The target is an anti-sigma factor antagonist from Spartinivicinus; the sequence shown may be a single domain of it.

Target sequence: MGQVFRVSEKHSFYLVKLHFDLDYKTSSPLMLRLNRLLADLNKDLVIDLSTVSYIDSAGLRVLLCLCKLVRGQGRQAFLMGLNSQPYGLIKLTKMAQHFHLIESVEQYYDICSALR

Starting binder, a 68-residue minibinder: MSKEEIAEELIKMKKELSQEEFEEYLVEVFSKFDPGAVEELKKVLKGFKNKDDMLKFFLSIIDVFEGQ

Co-folded model of the target and the binder:
């Protein structure tokens, strides 16, 4: 039994849309499922958080681990659509430099165009 | 002061203070560490419905810093 989330494969990235809080209850099952899904993938990762109202320190650690996993494959990870509480935790903990924060897929393409 | 000692004090103050008073207390505690981010903390705290959620969020901030 697990949280429902959606994975879409695009040409240059995987889009993962989450629909539940990222906290101590949801983090380990999510990390396990995503780690298995992303282990053999060689594309960027975009995590759509636009319908996530709350994250805690455990949820933030999952996001950091996913970013590290994707970077270990030579790719980049992006957090999209942060609401005020998740953005607040990232800002208040000084963790913003660890992420590419975007509001839309168009910004993903803009960043990738500038990097490549 | 250890994370456990800070948490115990925050739990005590949560019990003793009203929701508005507890919010102001958390802001005061945080302002001693990062006065430049106080307005962001205030904004986030106003989104919580109760003191338990405020405390959990504040402890998450502490936990991130200690885990670094």
């Amino acid at each position: 039994m697990g949280q429902v989330f959606r994975v879409s494969e695009k040409h240059s990235f995987y889009l993962v849309k989450l629909h539940f809080d990222l906290d101590y209850k949801t983090s380990s099952p999510l990390m396990l499922r995503l780690n298995r899904l992303l282990a053999d993938l060689n594309k960027d990762l975009v995590i759509d958080l636009s319908t996530v109202s709350y994250i805690d320190s455990a949820g933030l650690r999952v996001l950091l681990c996913l970013c590290k996993l994707v970077r270990g494959q030579g790719r980049q990870a992006f957090l999209m659509g942060l609401n005020s509480q998740p953005y607040g935790l990232i800002k208040l903990t000084k963790m913003a430099q660890h992420f590419h924060l975007i509001e839309s897929v168009e910004q993903y393409y803009d960043i990738c165009s500038a990097l490549r | 002061m250890s994370k456990e000692e800070i948490a115990e004090e925050l739990i005590k103050m949560k019990k003793e203070l009203s929701q508005e008073e507890f919010e102001e207390y958390l802001v005061e505690v945080f302002s001693k560490f990062d006065p430049g981010a106080v307005e962001e903390l205030k904004k986030v705290l106003k989104g919580f419905k109760n003191k338990d959620d405020m405390l959990k969020f504040f402890l998450s901030i502490i936990d991130v810093f200690e885990g670094q």

Every structure and every outcome described here was computed, and no experiment has yet checked any of them.

### Mutant 1: V44I and V64I

This mutant combined the substitutions V44I and V64I in the starting design, and it was predicted to bind far worse. V44, on the binder's helix 3, had rested against the target's Q85. V64, on helix 4, had sat among the target's S57, L60, T93 and M95. The model could not settle on a placement for the mutant, so neither new contact can be read. Both substitutions add bulk to a side chain already at the interface, which may have been too much at one site or both. The starting design remained the running best.

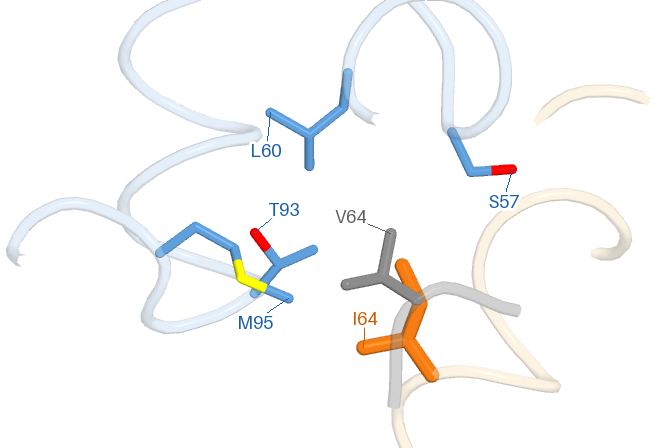
Close-up of V64I, with the old side chain in gray, the new one in orange and the target's S57, L60, T93 and M95 in blue. Each close-up shows one of several predicted models, with close polar atoms joined by dashes; the text follows the consensus of the predictions, so the two can differ.

### Mutant 2: L41W and F57H

L41W and F57H were made together, and the pair brought a large predicted loss. In the running best, L41 on helix 3 touched the target's L92, while F57 on helix 4 reached Q85, L89 and L92. The mutant had no reliable pose. Histidine is more polar than phenylalanine and probably suits the greasy L89 and L92 less well, but the larger tryptophan at 41 could equally be to blame. Neither substitution was kept.

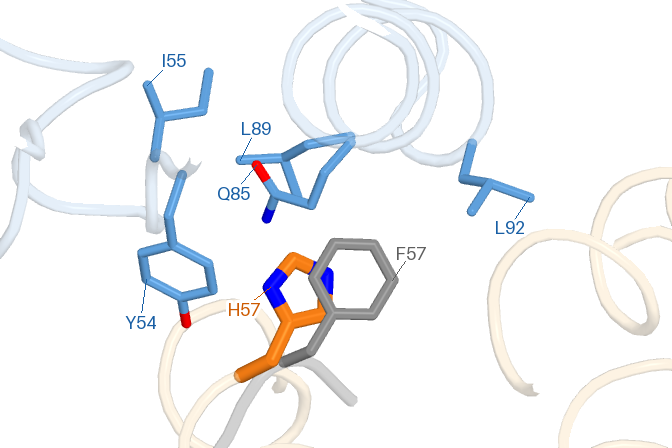
Close-up of F57H, laid onto the earlier design's pose, with the target's Y54, I55, Q85, L89 and L92.

### Mutant 3: K43D, V44G and D63A

With K43D, V44G and D63A in place, the mutant ranked far lower than the running best. K43, on helix 3, had no steady contact with the target, and V44 lay against Q85. D63, on helix 4, did much more: it formed a salt bridge with the target's R61 and a hydrogen bond to S57, while its backbone made another hydrogen bond to R61. Alanine cannot supply the charge, and glycine has no side chain to offer Q85. Either could have contributed to the loss, but the pose was too uncertain to divide the blame. The starting design still stood.

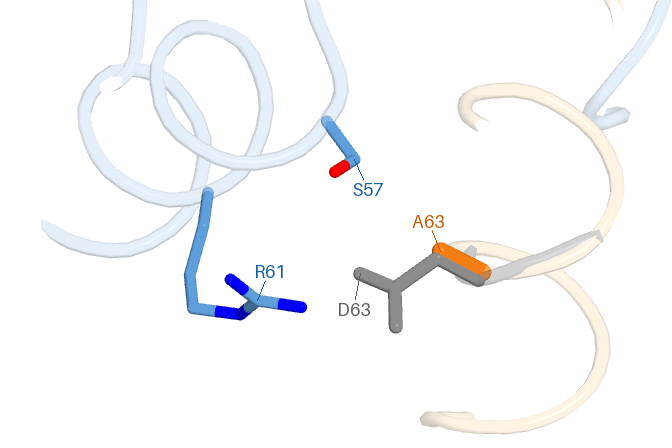
Close-up of D63A, with the target's S57 and R61.

### Mutant 4: D34W and I61M

The substitutions here were D34W and I61M, and the modelled interaction became far weaker. D34, in a loop of the binder, had paired its negative charge with the target's K94. I61, on helix 4, had nestled against L92 and T93. Tryptophan has no charge to offer K94, a likely handicap, though the change at 61 came with it and no dependable pose emerged. The running best was unchanged.

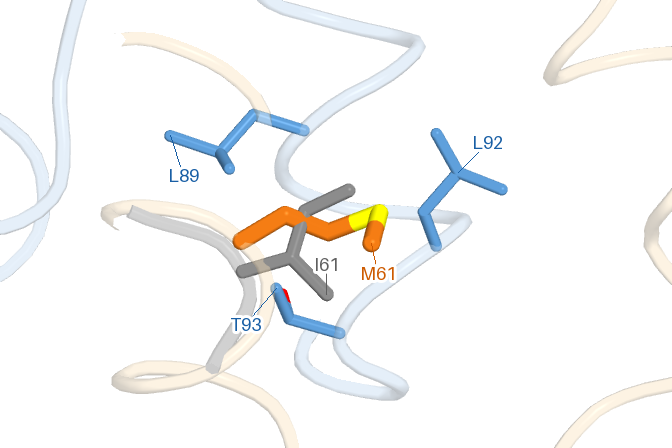
Close-up of I61M, laid onto the earlier design's pose, with the target's L89, L92 and T93.

### Mutant 5: E40Y and I61L

E40Y and I61L together were expected to reduce affinity, a plain loss rather than a collapse. This time the pose was readable. E40, on helix 3, had touched the target's G88, K91 and L92; Y40 kept all three and added Y87. L61 held L92 but exchanged T93 for L89. Nearby, F48 lost its contact with Y54, while V44, K56 and F57 each gained one. More contacts did not mean a better prediction. One plausible cost is the loss of glutamate's negative charge beside the positive K91. Both substitutions were dropped.

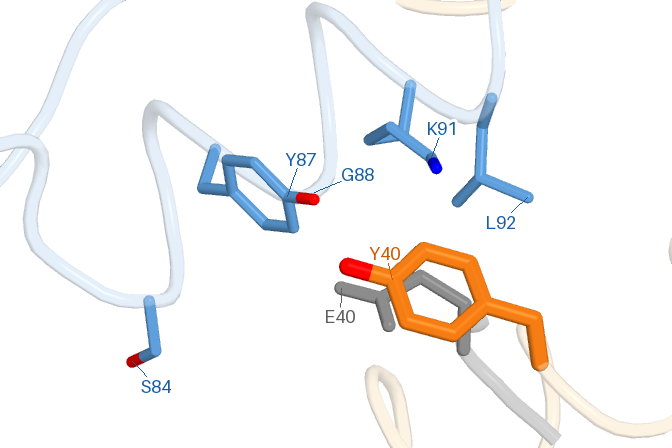
Close-up of E40Y, with the target's S84, Y87, G88, K91 and L92.

### Mutant 6: F57I and V64M

This mutant carried F57I and V64M and was predicted to bind worse than the running best. I57 gave up Q85, L89 and L92 and touched only the target's Y54. M64, by contrast, kept all of V64's neighbors and added R61. E40 also gained a salt bridge with K91, while D63 lost some of its contact with S57. The clearest deficit was at 57, where isoleucine lacks the broad aromatic ring of phenylalanine, but the two substitutions were not separated. The starting design was retained.

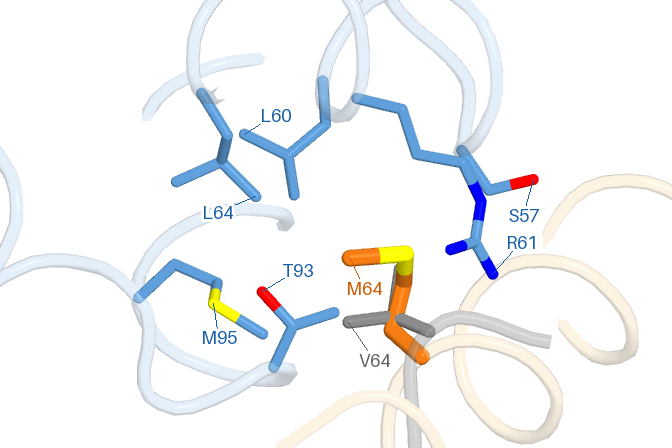
Close-up of V64M, with the target's S57, L60, R61, L64, T93 and M95.

### Mutant 7: F57M and D63P

F57M and D63P led to a large predicted loss. Both sites are on helix 4: F57 faced Q85, L89 and L92, and D63 held R61 and S57. No trustworthy pose was found for the mutant. Proline removes the charge that paired with R61 and also fits poorly within a helix, so it is an obvious suspect, although methionine also took away the aromatic ring at 57. Neither change went forward.

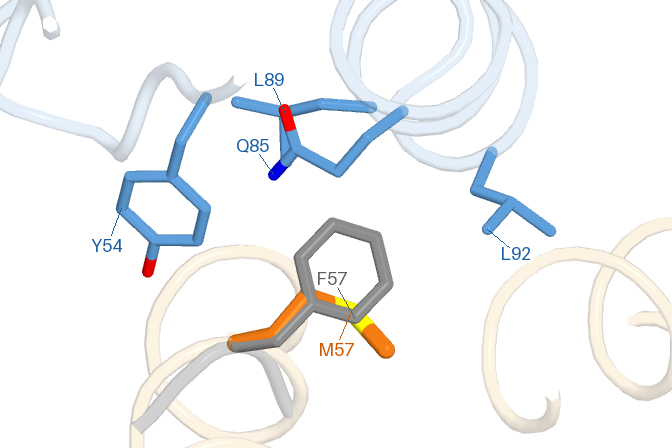
Close-up of F57M, laid onto the earlier design's pose, with the target's Y54, Q85, L89 and L92.

### Mutant 8: E40W and D63E

The pair E40W and D63E ranked far below the running best. In that design, E40 touched G88, K91 and L92, and D63 bonded to S57 and R61. The new arrangement could not be modelled with confidence. Tryptophan removed the negative charge near K91. Glutamate kept the charge at 63 but on a longer side chain, which may not have fitted the same place. Which one mattered more is unknown, and the starting design stayed in front.

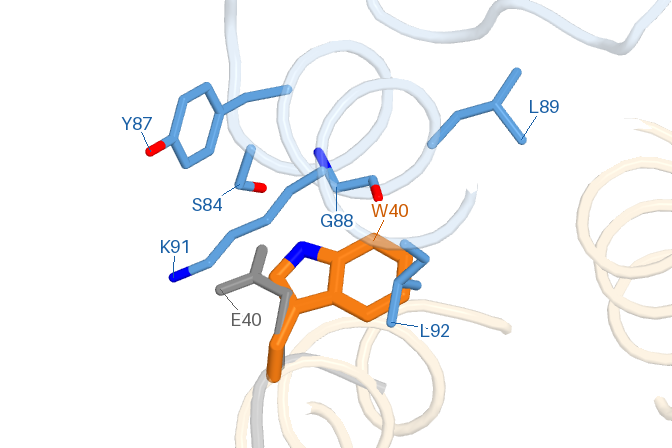
Close-up of E40W, laid onto the earlier design's pose, with the target's S84, Y87, G88, L89, K91 and L92.

### Mutant 9: I11E, A37L and D53R

I11E, A37L and D53R were introduced together, and the mutant was predicted to bind better than the starting design. Position 11, on helix 1, and position 53, on helix 4, had no steady contact with the target before or after. A37, in a loop, had only grazed the target's L92; L37 settled against both L92 and K91. Leucine's larger nonpolar side chain probably helped there, but no mutant tested it alone. All three substitutions were carried into the new running best.

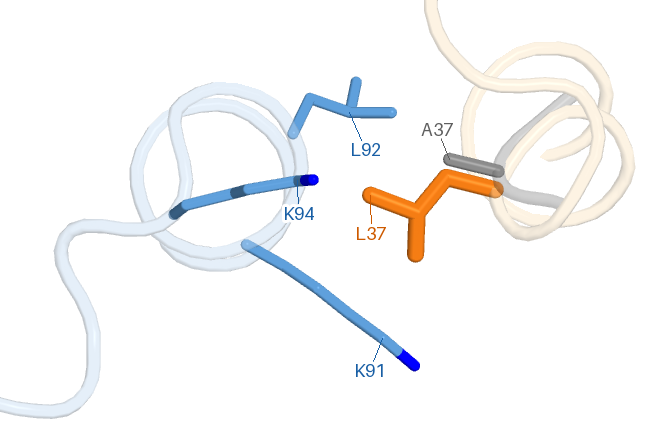
Close-up of A37L, with the target's K91, L92 and K94.

### Mutant 10: F30Y and K56S

Adding F30Y and K56S gave a further predicted gain. F30, on helix 2, already lay against the target's L92. Y30 kept that contact, and its side chain also made a hydrogen bond to the backbone of L92. Position 56, on helix 4, made only marginal contact with Y54 either way. D34 now touched K94 as well as pairing with it, and F48 let go of Y54. The tyrosine's added polar group is the likeliest contributor, though the pair was not split. Both substitutions joined the running best.

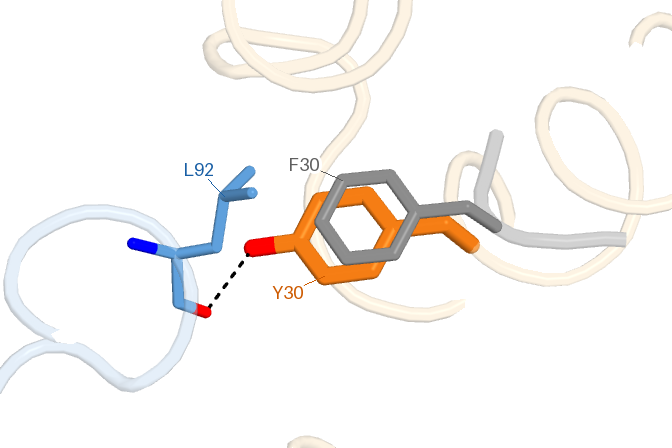
Close-up of F30Y, with the target's L92.

### Mutant 11: F57L, I61L and D63E

F57L, I61L and D63E, all on helix 4, were expected to reduce affinity severely. The residues they replaced had covered Q85, L89, L92 and T93 and held S57 and R61. With no confident placement, the new contacts are unknown. Leucine is as nonpolar a choice as this surface could ask for, so loss of the aromatic ring at 57 is a more likely problem than polarity. The other two changes may have added to it. The running best did not move.

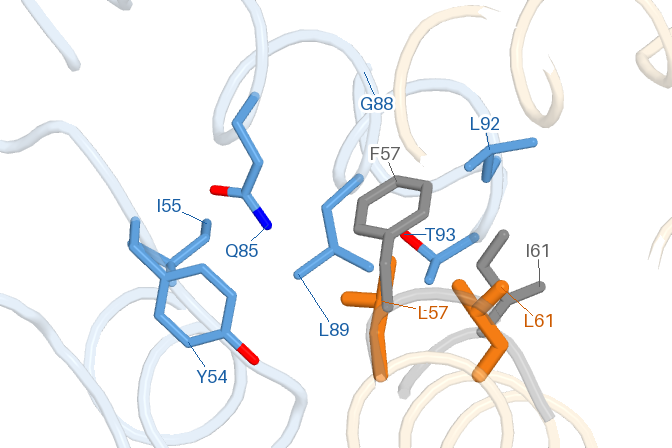
Close-up of F57L and I61L, with the target's Y54, I55, Q85, G88, L89, L92 and T93.

### Mutant 12: L37D, S60L and V64R

L37D, S60L and V64R made the modelled interaction far weaker. D37 kept L92 and gained a salt bridge with the target's K94, but lost K91. On helix 4, L60 held S60's contact with D56 and added S57 and L89. R64 lost S57, L60 and M95; it kept T93, hydrogen-bonded to that residue's backbone and touched K94. D63 also lost its hydrogen bond to S57, and Y30 its bond to L92. Placing a positive charge at 64, among largely nonpolar neighbors and near K94, was probably costly. The new polar bonds did not make up for the losses, and all three substitutions were discarded.

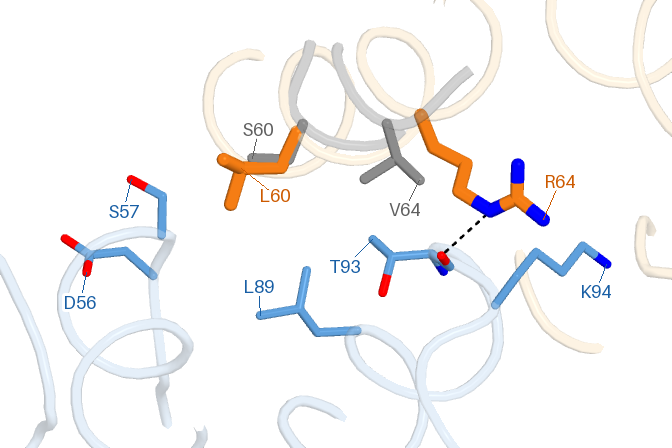
Close-up of V64R and S60L, with the old binder laid onto the new pose and the target's D56, S57, L89, T93 and K94.

### Mutant 13: G47E and V64I

With G47E and V64I, the mutant ranked level with the running best. G47, on helix 3, had no steady contact with the target, whereas E47 hydrogen-bonded to S84. I64 kept every neighbor of V64 and added R61, and S60 gained contacts with S57. None of this produced a predicted advantage, and the contacts do not say why. Isoleucine is close to valine in character, which fits its being tolerated here. The running best was kept.

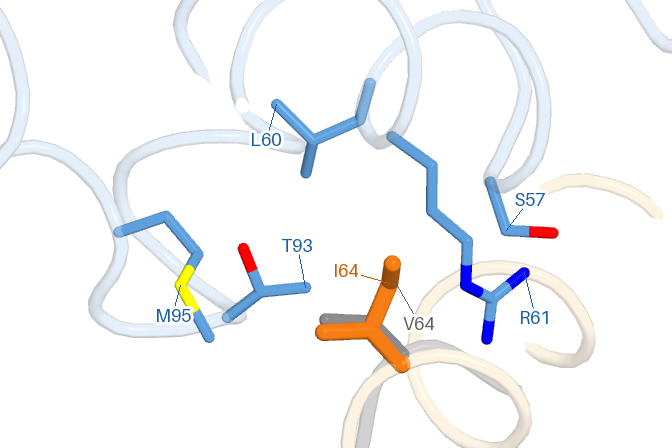
Close-up of V64I, with the target's S57, L60, R61, T93 and M95.

### Mutant 14: K12R and F48L

K12R and F48L left the predicted binding essentially unchanged. Position 12, on helix 1, had no steady contact with the target in either form. F48, in a loop, had rested against the target's Q85, and L48 kept only a trace of that contact. The phenylalanine's hold on Q85 therefore seems to have contributed little. The substitutions were not adopted.

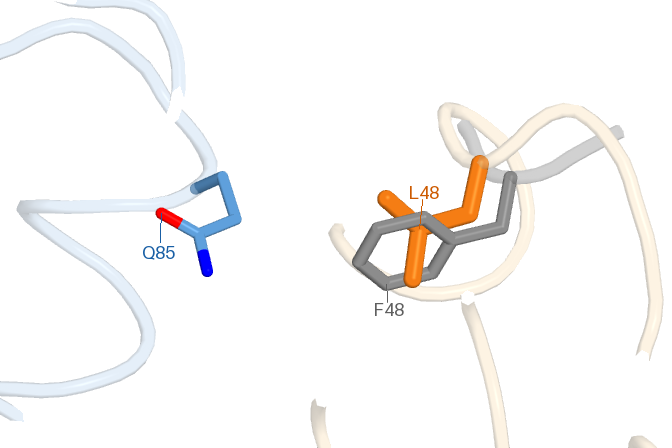
Close-up of F48L, with the target's Q85.

### Mutant 15: E23I and F48L

E23I and F48L also made no real difference to the ranking. Position 23, on helix 2, stayed clear of the target, and L48 again lost most of F48's contact with Q85. With a different partner, leucine at 48 was once more neutral, which supports the view that this site has some freedom. The running best carried on unaltered.

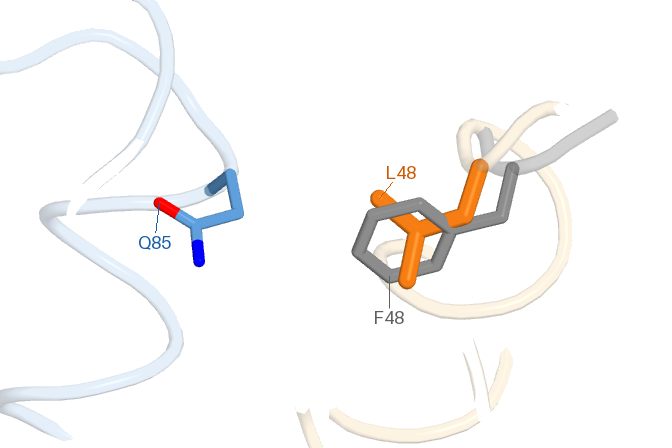
Close-up of F48L in this second pairing, with the target's Q85.

### Mutant 16: F48Y and I61L

F48Y and I61L together were predicted to bind far worse. Y48 made only slight contact with the target's Y54 and Q85. L61 kept L92 but moved from T93 to L89, and V44 lost Q85. Leucine is as nonpolar as isoleucine, so a difference in shape is the likelier issue at 61. The tyrosine may share the blame, and the contacts alone hardly account for so large a drop. Neither substitution was kept.

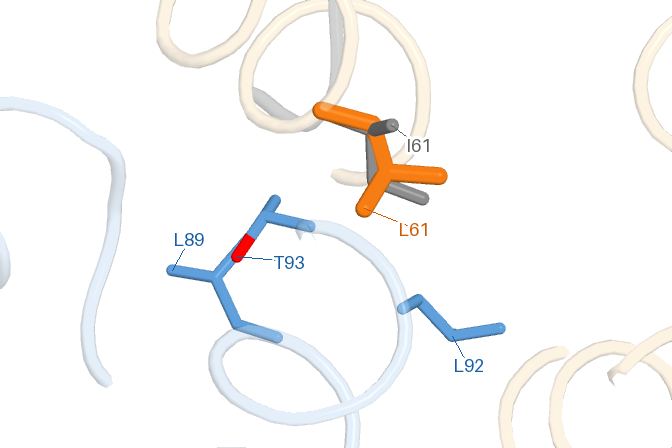
Close-up of I61L, with the target's L89, L92 and T93.

### Mutant 17: F33M and D34E

F33M and D34E produced no meaningful change in predicted affinity. F33, on helix 2, had touched the target's K94; M33 had no steady contact. E34 kept both the touch and the salt bridge to K94, as expected from a side chain with the same charge. V44 shifted from Q85 to L92, and V64 lost L60. The preserved charge may have mattered more than the contact lost at 33. The running best held its place.

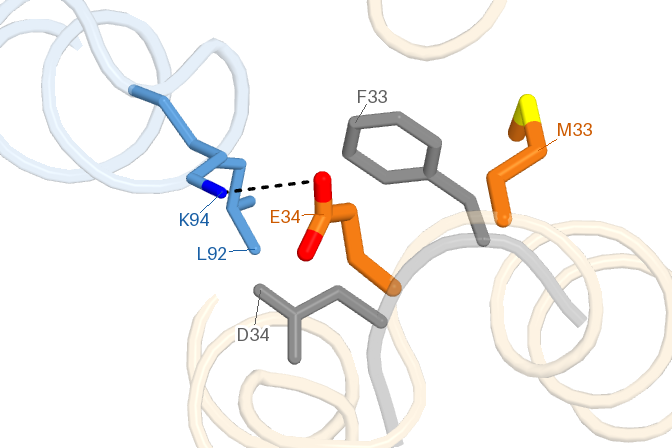
Close-up of D34E and F33M, with the target's L92 and K94.

### Mutant 18: E40K, S60A and Q68S

E40K, S60A and Q68S brought a large predicted loss. In the running best, E40 touched Y87, K91 and L92, S60 met D56, and Q68, in the loop at the binder's end, reached M95. The mutant's pose was not reliable. Lysine at 40 would set a positive charge near the positive K91, a probable source of repulsion, though the smaller side chains at 60 and 68 may also have cost something. All three were left out.

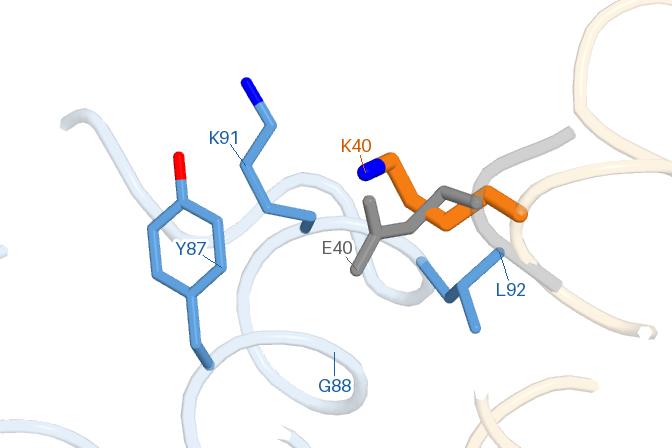
Close-up of E40K, with the target's Y87, G88, K91 and L92.

### Mutant 19: F33W, L37H and S56P

F33W, L37H and S56P ranked far lower than the running best. W33 lost the contact with K94, and H37 exchanged K91 and L92 for K94. P56 still only brushed Y54. R53 gained a salt bridge with the target's D21, yet D34 lost its contact with K94 and V64 lost L60. Histidine is more polar than leucine and so probably a poorer partner for L92, while proline within helix 4 is another candidate. The three were not separated, and the running best stood.

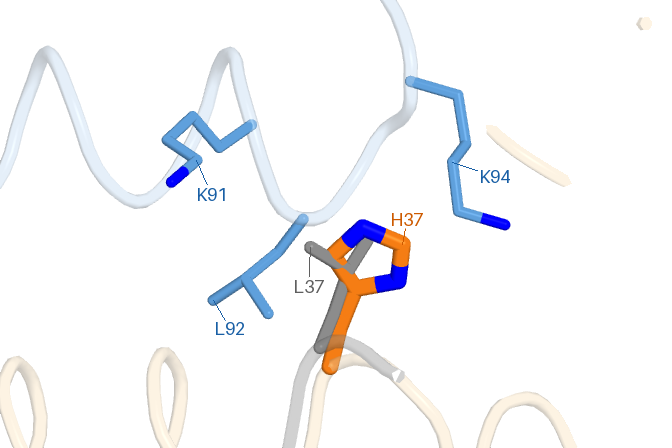
Close-up of L37H, with the target's K91, L92 and K94.

### The final design

The overall best was the starting design with I11E, F30Y, A37L, D53R and K56S, predicted to bind far better than the start.

Final binder: MSKEEIAEELEKMKKELSQEEFEEYLVEVYSKFDPGLVEELKKVLKGFKNKDRMLSFFLSIIDVFEGQ

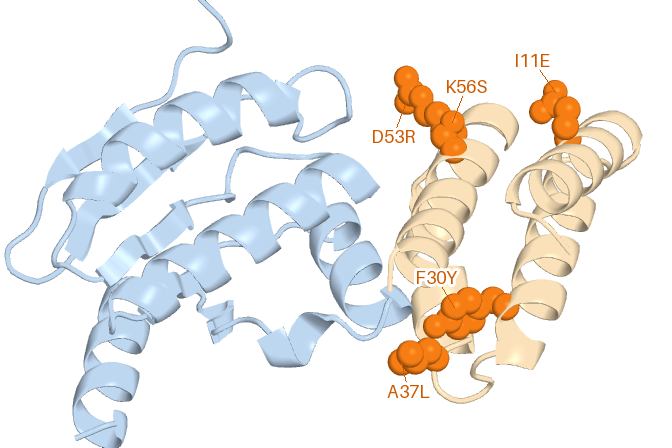
The whole final complex, with the target in pale blue, the binder in pale orange and the side chains that differ from the start as orange spheres.

### What this target wants from a binder

The predictions favor a nonpolar surface centered on the target's L92, framed by charges that match its lysines and arginine. At 30, tyrosine is preferred, combining contact with L92 and a hydrogen bond to its backbone. At 37, leucine looks better than alanine, aspartate or histidine, though each was tested in company.

Helix 4 carries much of the interface. Phenylalanine is favored at 57: histidine, isoleucine, methionine and leucine all appeared in losing mutants. Isoleucine is the safest choice at 61, since leucine and methionine never appeared in a successful one. Position 64 suits a modest nonpolar side chain; valine is secure, isoleucine was neutral in one pairing, and arginine is best avoided. Aspartate at 63 should be kept for R61 and S57, as alanine, proline and even glutamate all came with losses.

Elsewhere, a negative charge is favored at 34, facing K94, where glutamate was tolerated and tryptophan was not supported. Glutamate is favored at 40, near K91, over tyrosine, tryptophan or lysine. Valine at 44 is best left alone, given the losses that accompanied isoleucine and glycine. Position 48 is more forgiving, at least toward leucine.

Most of these losses came from combined substitutions, so they are cautions, not proofs. Extra contacts alone did not reliably improve the prediction; keeping the right charge, size and polarity at each site appeared to matter more.